Q: What is the target, and where does the binder sit?

A: It is a START domain-containing protein from Nautilia. The site combines a helical stretch, bearing hydrophobic and basic side chains, with nearby proline-rich loops. All structures and binding effects here are computed, not measured in a laboratory.

Q: Here is the target sequence: MKKLIFLLLSVAVLFSWELKKNENGIKVYTQNVENSKYDEFKAEMIVTKPFDKVKKTLLDFKNYPKWQKKIENIEVKNGYMLKELDFPFPLSNRFAFYKINIKQTPDMLEIDLNSIPYDKLPENIKKEFEKPSCVEMKDDVVFKAVKTDNGVKIIYSAKVDPKGAPAFIFNRKIVSAAYETLNNLKEELNK

And here is the starting 63-residue minibinder: MDRIDQAVLLFDQIMEILQAAHEAGEKVLSPEANARAMSLYNQIVDLIEDPQDEKEGYDFFFN

This is the structural model for those sequences.
């Protein structure tokens, strides 16, 4: 028991968040992911908006393209999401299907969007969506909002396998993409 | 700016050349655009030190 716990803690210590950007109240961190050349990111900020407004904005999935500019298409049906992302030529667009999981308390909202391969979707769900002809990716996303004494802390994190992008490029691009997403969310909250 | 950040900026310039040709309906880069893209690629190769990164860059552009 104690040896197994120690081994798990030793592995966890090998993966630590590195601060990559800290501008305009937005911090972006990355860390390596075991068995992947693509890094995980975590971006965070504190906003001085009412918690109910932040919750409404994060739960309004169909409005995500207004502040997540890479979203080409989004569909939400029966607790599942289809998201298609715009990739630069000559890359094909990417898509993923997600199971939506929402956890709420009076002081916290967590939205987990975990990709499920199309072939593993329930049959009744498959029939509600048209499978895009572009490239299927793996994508695990978390949006979290926590009420604090200083406002609402928003945390945005993801593990993405974009399929075929050079890792040394992608691992830098996720930093700017995460920053821009939170900056655009801040602007959306100001409307 | 570190060497990889510089390589990313050069990569973006190549992608802009490719995107402009695509938007103009061109199937093949002009000789001038191709020479510019190759010059940018060679600068990227000079900046990266990791052989795996060089291989991934090459495979992306040339398969």
């Amino acid at each position: 028991m104690k040896k197994l716990i120690f081994l798990l803690l030793s592995v966890a210590v090998l993966f630590s968040w590195e601060l990559k950007k800290n501008e305009n109240g937005i911090k972006v961190y990355t860390q390596n992911v075991e068995n992947s050349k693509y890094d995980e990111f975590k971006a965070e900020m504190i906003v001085t908006k009412p918690f109910d407004k932040v919750k409404k904005t994060l739960l309004d999935f169909k409005n995500y393209p207004k502040w997540q500019k890479k979203i080409e298409n989004i569909e939400v049906k029966n607790g599942y999401m289809l998201k298609e992302l715009d990739f630069p030529f000559p890359l094909s667009n990417r898509f993923a299907f997600y199971k939506i999981n929402i956890k709420q308390t009076p002081d916290m909202l967590e939205i987990d969007l975990n990709s499920i391969p199309y072939d593993k979707l329930p049959e009744n769900i498959k029939k509600e969506f048209e499978k895009p002809s572009c490239v299927e990716m793996k994508d695990d996303v978390v949006f979290k909002a926590v009420k604090t004494d200083n406002g609402v802390k928003i945390i945005y994190s993801a593990k993405v396998d974009p399929k075929g992008a050079p890792a040394f490029i992608f691992n830098r691009k996720i930093v700017s993409a995460a920053y821009e997403t939170l900056n655009n969310l801040k602007e959306e909250l100001n409307k | 700016m570190d060497r990889i950040d510089q390589a990313v900026l050069l990569f973006d310039q190549i992608m802009e050349i490719l995107q402009a040709a695509h938007e103009a309906g061109e199937k093949v880069l002009s000789p001038e655009a191709n020479a510019r893209a190759m010059s940018l690629y060679n600068q990227i190769v000079d900046l990266i030190e990791d052989p795996q990164d060089e291989k991934e860059g090459y495979d992306f552009f040339f398969n």

How do they meet?

A: The binder's first helix runs along target Ile169, Arg172 and Lys173 and reaches the loop from Pro88 to Pro90. Its third helix meets target Lys37, Leu91 and Pro166 through Phe168. Each candidate is compared with the parent, the best design so far, and substitutions are always in the binder.

Q: What does D12I/D53E do?

A: Predicted affinity decreases sharply. In the parent, Asp12 in helix 1 forms a salt bridge with target Lys173, and Asp53 in helix 3 rests against target Phe168. Isoleucine cannot pair with a charge, and glutamate is longer than aspartate, but the candidate cannot be placed reliably, so neither can be singled out.

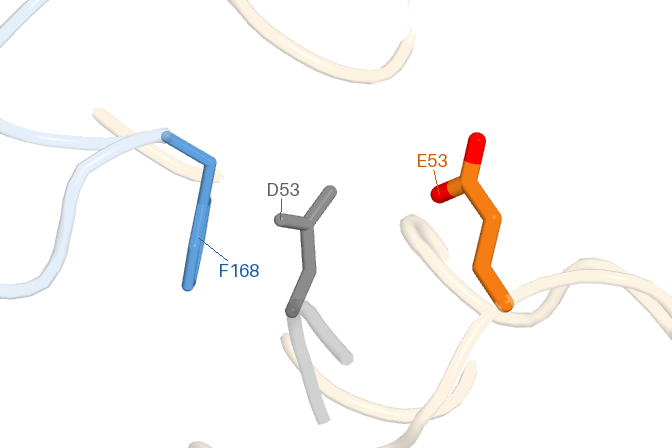
D53E beside target Phe168, overlaid on the earlier design's pose, with the old side chain gray, the new one orange and target residues blue. Only one of the repeated predictions is pictured each time, with dashes for its possible hydrogen bonds; some don't hold up in repeat predictions, and the text doesn't count them.

Q: And A20K?

A: It is predicted to be neutral, so the parent stays. Neither alanine nor lysine at this helix 1 position keeps contact with the target, which probably explains the tolerance.

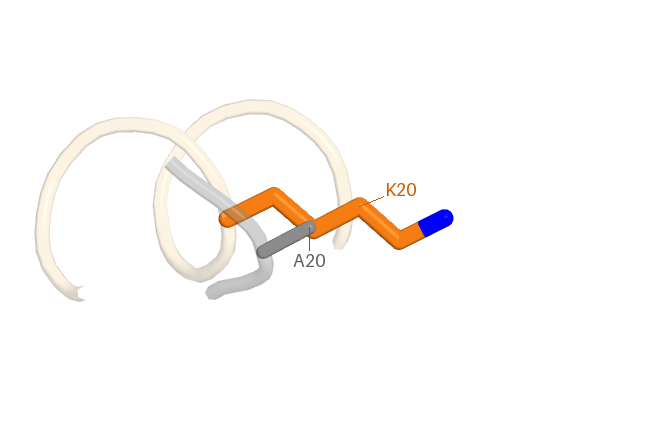
A20K, with no target residue near enough to draw.

Q: What about E56N?

A: This is a poorer predicted binder. Glu56 in helix 3 lies against target Lys37 and Pro166, forming a salt bridge with the lysine and a hydrogen bond to the backbone of Ala167. Asparagine only grazes Pro166, apparently lacking the reach and charge for the rest.

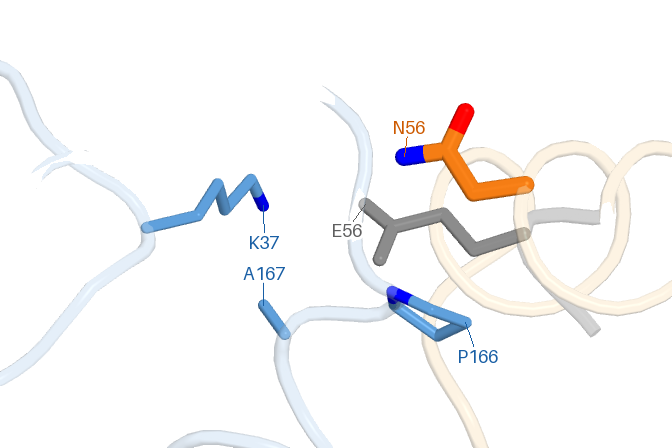
E56N with target Lys37, Pro166 and Ala167.

Q: How does A7I/F60Y fare?

A: It ranks far worse. Ala7 in helix 1 just brushes target Phe168, while Phe60 in helix 3 sits against target Leu91 and Pro166. Added bulk or a hydroxyl in nonpolar surroundings could be disruptive, but without a dependable pose the cause stays open.

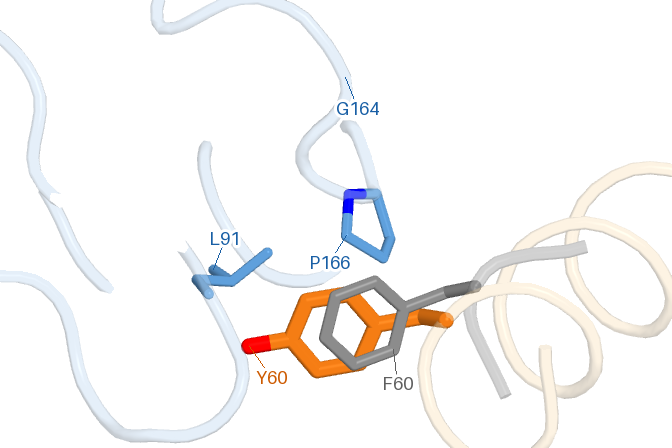
F60Y with target Leu91, Gly164 and Pro166.

Q: What happens with I4Y/I48L?

A: Predicted affinity is essentially unchanged, and the parent is kept. Ile4 in helix 1 leans on target Arg172, and tyrosine reaches Phe168 as well. Residue 48, in the loop before helix 3, contacts Phe168 as either isomer.

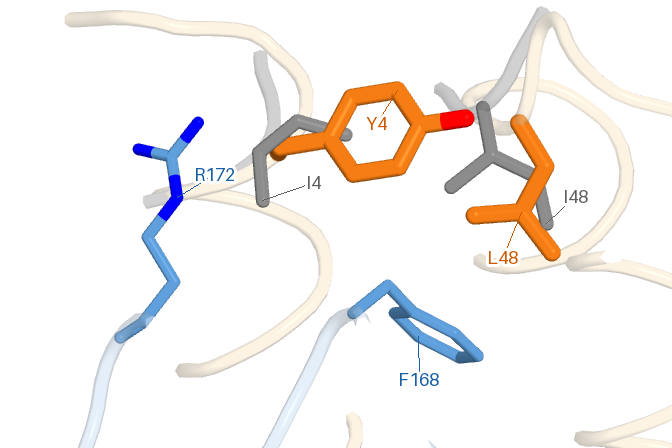
I4Y/I48L with target Phe168 and Arg172.

Q: And I48L alone?

A: It is predicted to improve binding and becomes the parent. The partner is still target Phe168, so the contacts alone do not explain the gain; leucine, branching farther from the backbone, may fit the ring better. By comparison, I4Y seems to have cancelled this benefit.

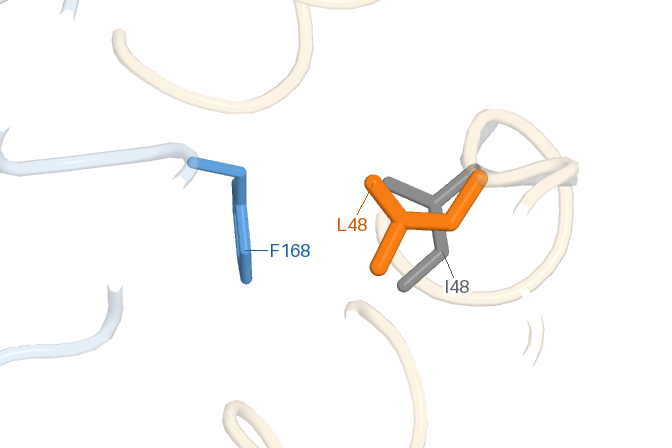
I48L with target Phe168.

Q: What does K27G/G57L do?

A: Predicted affinity increases, and both substitutions join I48L in the parent. Gly57 in helix 3 hardly reaches target Phe168, whereas leucine packs against it. Loop residue 27 has no stable target contact before or after. Covering the aromatic ring is a plausible explanation, though neither substitution is tested alone.

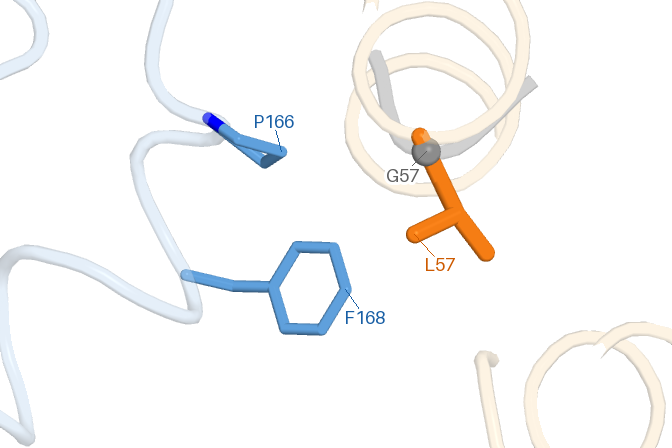
G57L with target Pro166 and Phe168.

Q: What about A7P?

A: It is predicted to be strongly deleterious. Proline, like alanine, only skims target Phe168 and Ile169. Binder Val8 gains contact with target Lys173, but binder Asp2 loses its salt bridge to Arg172. Proline lacks the amide hydrogen used in helical bonding and may distort helix 1.

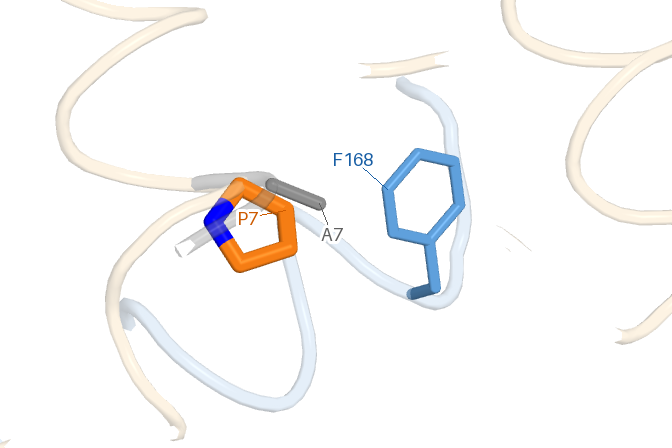
A7P with target Phe168.

Q: How does H22I compare?

A: It ranks worse. Both side chains, late in helix 1, contact target Phe89, but target Pro90 loses binder Leu18 and gains Phe60. A flat histidine ring may suit this loop better than a branched aliphatic group.

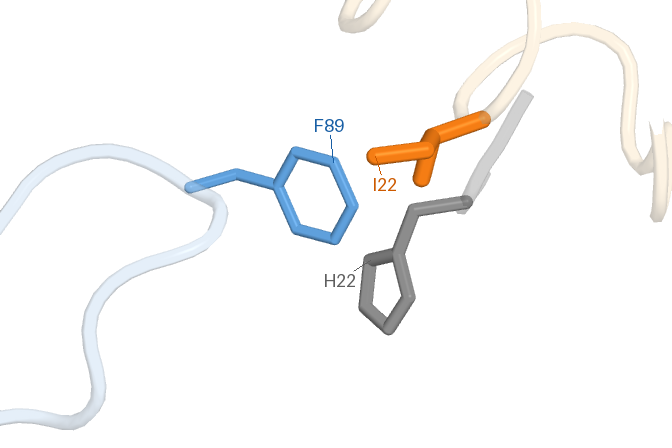
H22I with target Phe89.

Q: And A7K/A20E?

A: The pair is predicted to impair binding severely. Lys7 presses on target Phe168, which alanine only brushed, and the bridge from binder Asp2 to Arg172 disappears again. Residue 20 stays clear of the target and tolerated lysine earlier, so crowding at position 7 is the likelier, though unproven, cause.

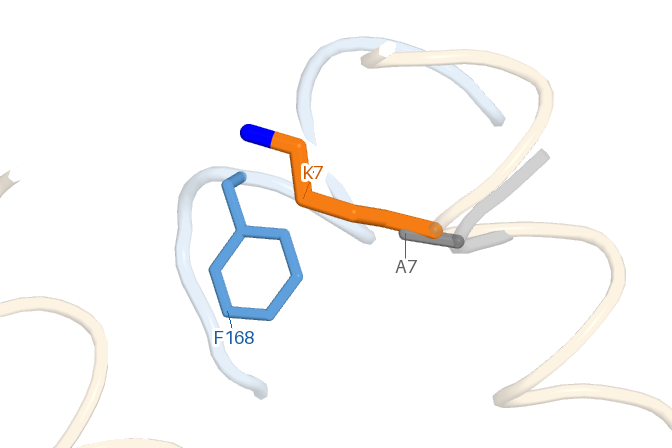
A7K with target Phe168.

Q: What does D5W do?

A: Predicted affinity decreases. Asp5 in helix 1 forms a salt bridge with target Arg172; tryptophan merely lies against it. Binder Ile4 gains contact with Phe168, but the added packing apparently cannot replace the charge pair.

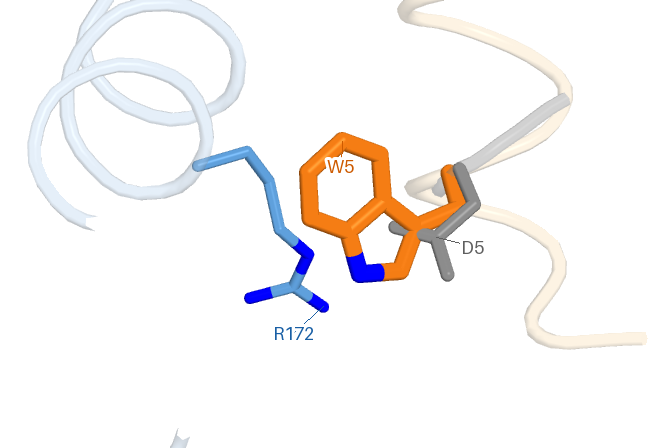
D5W with target Arg172.

Q: What about D2E/D5E?

A: This candidate ranks worse. Glu5 keeps the salt bridge to target Arg172, but Glu2, in the N-terminal loop, loses the one aspartate made. Since charge is preserved, side-chain length seems to matter at one or both positions.

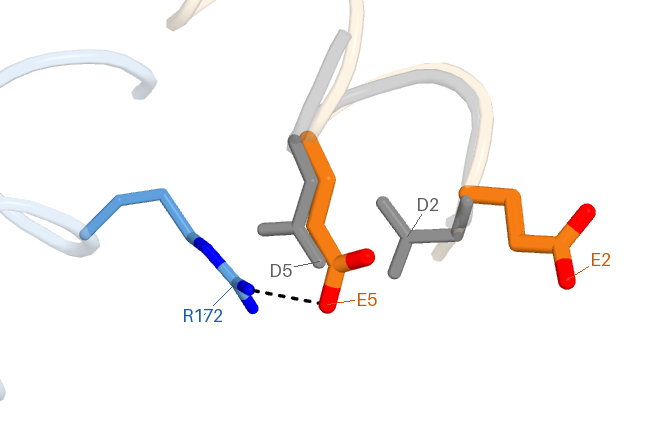
D2E/D5E with target Arg172.

Q: How does L48K/E56L fare?

A: It is a much poorer predicted binder. Lys48 gives up leucine's contact with target Phe168, and Leu56 keeps only Pro166, losing Lys37 and the Ala167 hydrogen bond. Binder Met15 also leaves target Pro90, while Phe11 picks up Lys173. Both substitutions plausibly hurt, putting charge where a hydrophobe sat and the reverse.

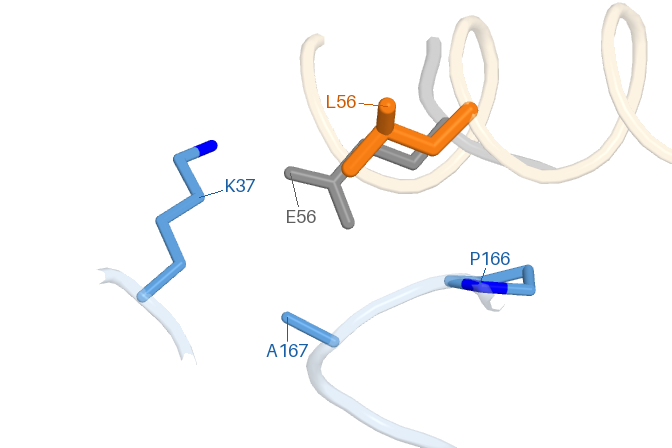
E56L with target Lys37, Pro166 and Ala167.

Q: And I4E/F60L?

A: Predicted affinity decreases greatly. Glu4 still lies against target Arg172 and adds a salt bridge, while Leu60 retains phenylalanine's partners, Leu91 and Pro166. The contacts do not account for the drop, though either substitution could reduce buried nonpolar surface.

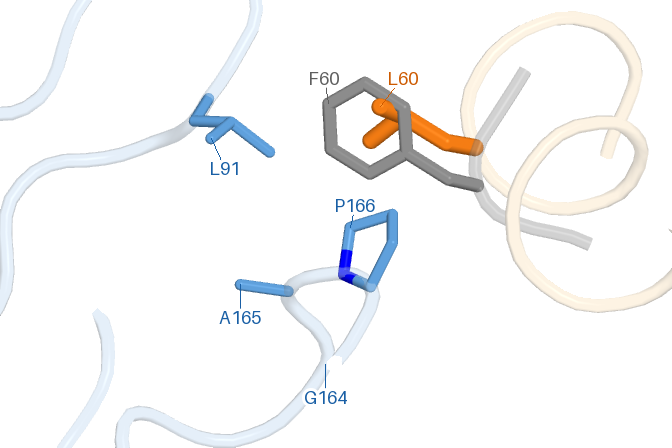
F60L with target Leu91, Gly164, Ala165 and Pro166.

Q: What happens with I4N?

A: It is predicted to be highly deleterious. Asparagine still touches target Arg172, so the difference probably lies in the quality of packing. With the tyrosine and glutamate candidates, this suggests position 4 prefers a compact hydrophobe beside the arginine's aliphatic stem.

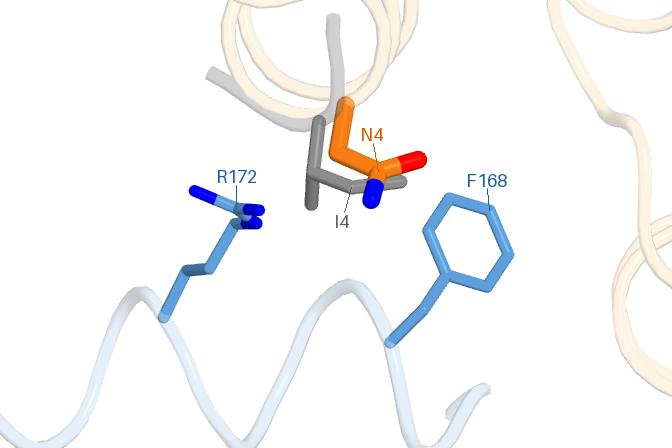
I4N with target Phe168 and Arg172.

Q: What about I44V/D53L?

A: It ranks far worse. Ile44 in helix 2 packs against target Phe168, which the shorter valine scarcely reaches; Leu53 touches that ring as aspartate did. Binder Glu56 loses target Lys37, salt bridge included, and Leu18 loses Pro90, although Gln19 gains a hydrogen bond to the Phe89 backbone. The binder seems to shift, and either substitution could be responsible.

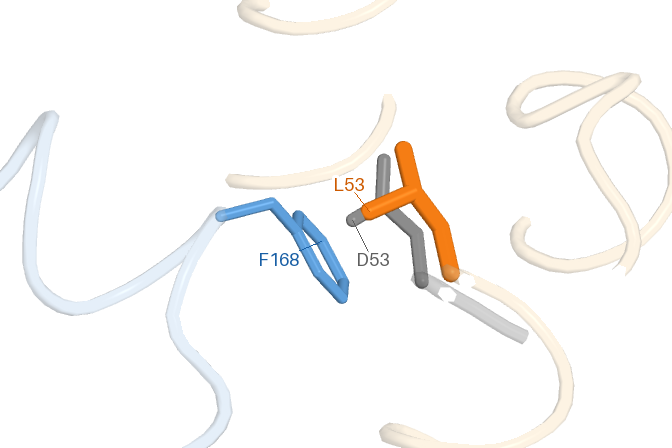
D53L with target Phe168.

Q: Which design is best overall?

A: The one carrying K27G/I48L/G57L, a far better predicted binder than the start, with a confidently modelled interface.

Its sequence is: MDRIDQAVLLFDQIMEILQAAHEAGEGVLSPEANARAMSLYNQIVDLLEDPQDEKELYDFFFN

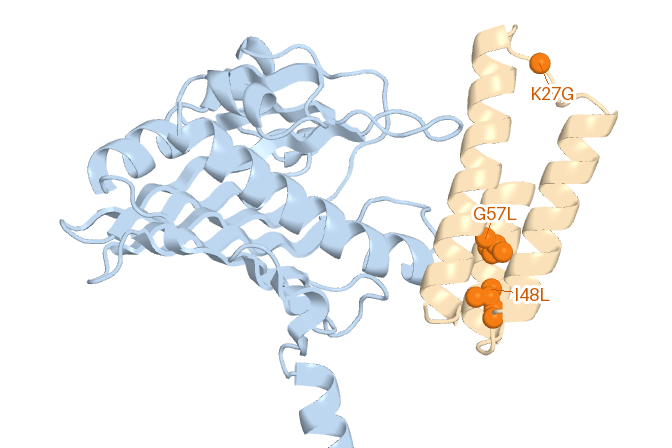
The final complex, target pale blue and binder pale orange, with side chains that differ from the start as orange spheres.

Q: What does this target want from a binder?

A: The predictions favor aliphatic packing around target Phe168, from binder Ile44, Leu48 and Leu57. They also favor acids of suitable length facing the basic residues: Asp2 and Asp5 for Arg172, Glu56 for Lys37 and the Ala167 backbone, and probably Asp12 for Lys173.

Binder position 4 does best with isoleucine, 22 with histidine and 7 with a small alanine. Phe60 and Asp53 seem worth keeping, though they change only in paired substitutions. Binder Val8 and Phe11 cover target Ile169, and Met15 and Leu18 cover the Pro88 to Pro90 loop, but alternatives there are untested.

The predictions discourage proline or bulk at position 7, polar groups at 4, charge at 48, and trading salt bridges for hydrophobic contact.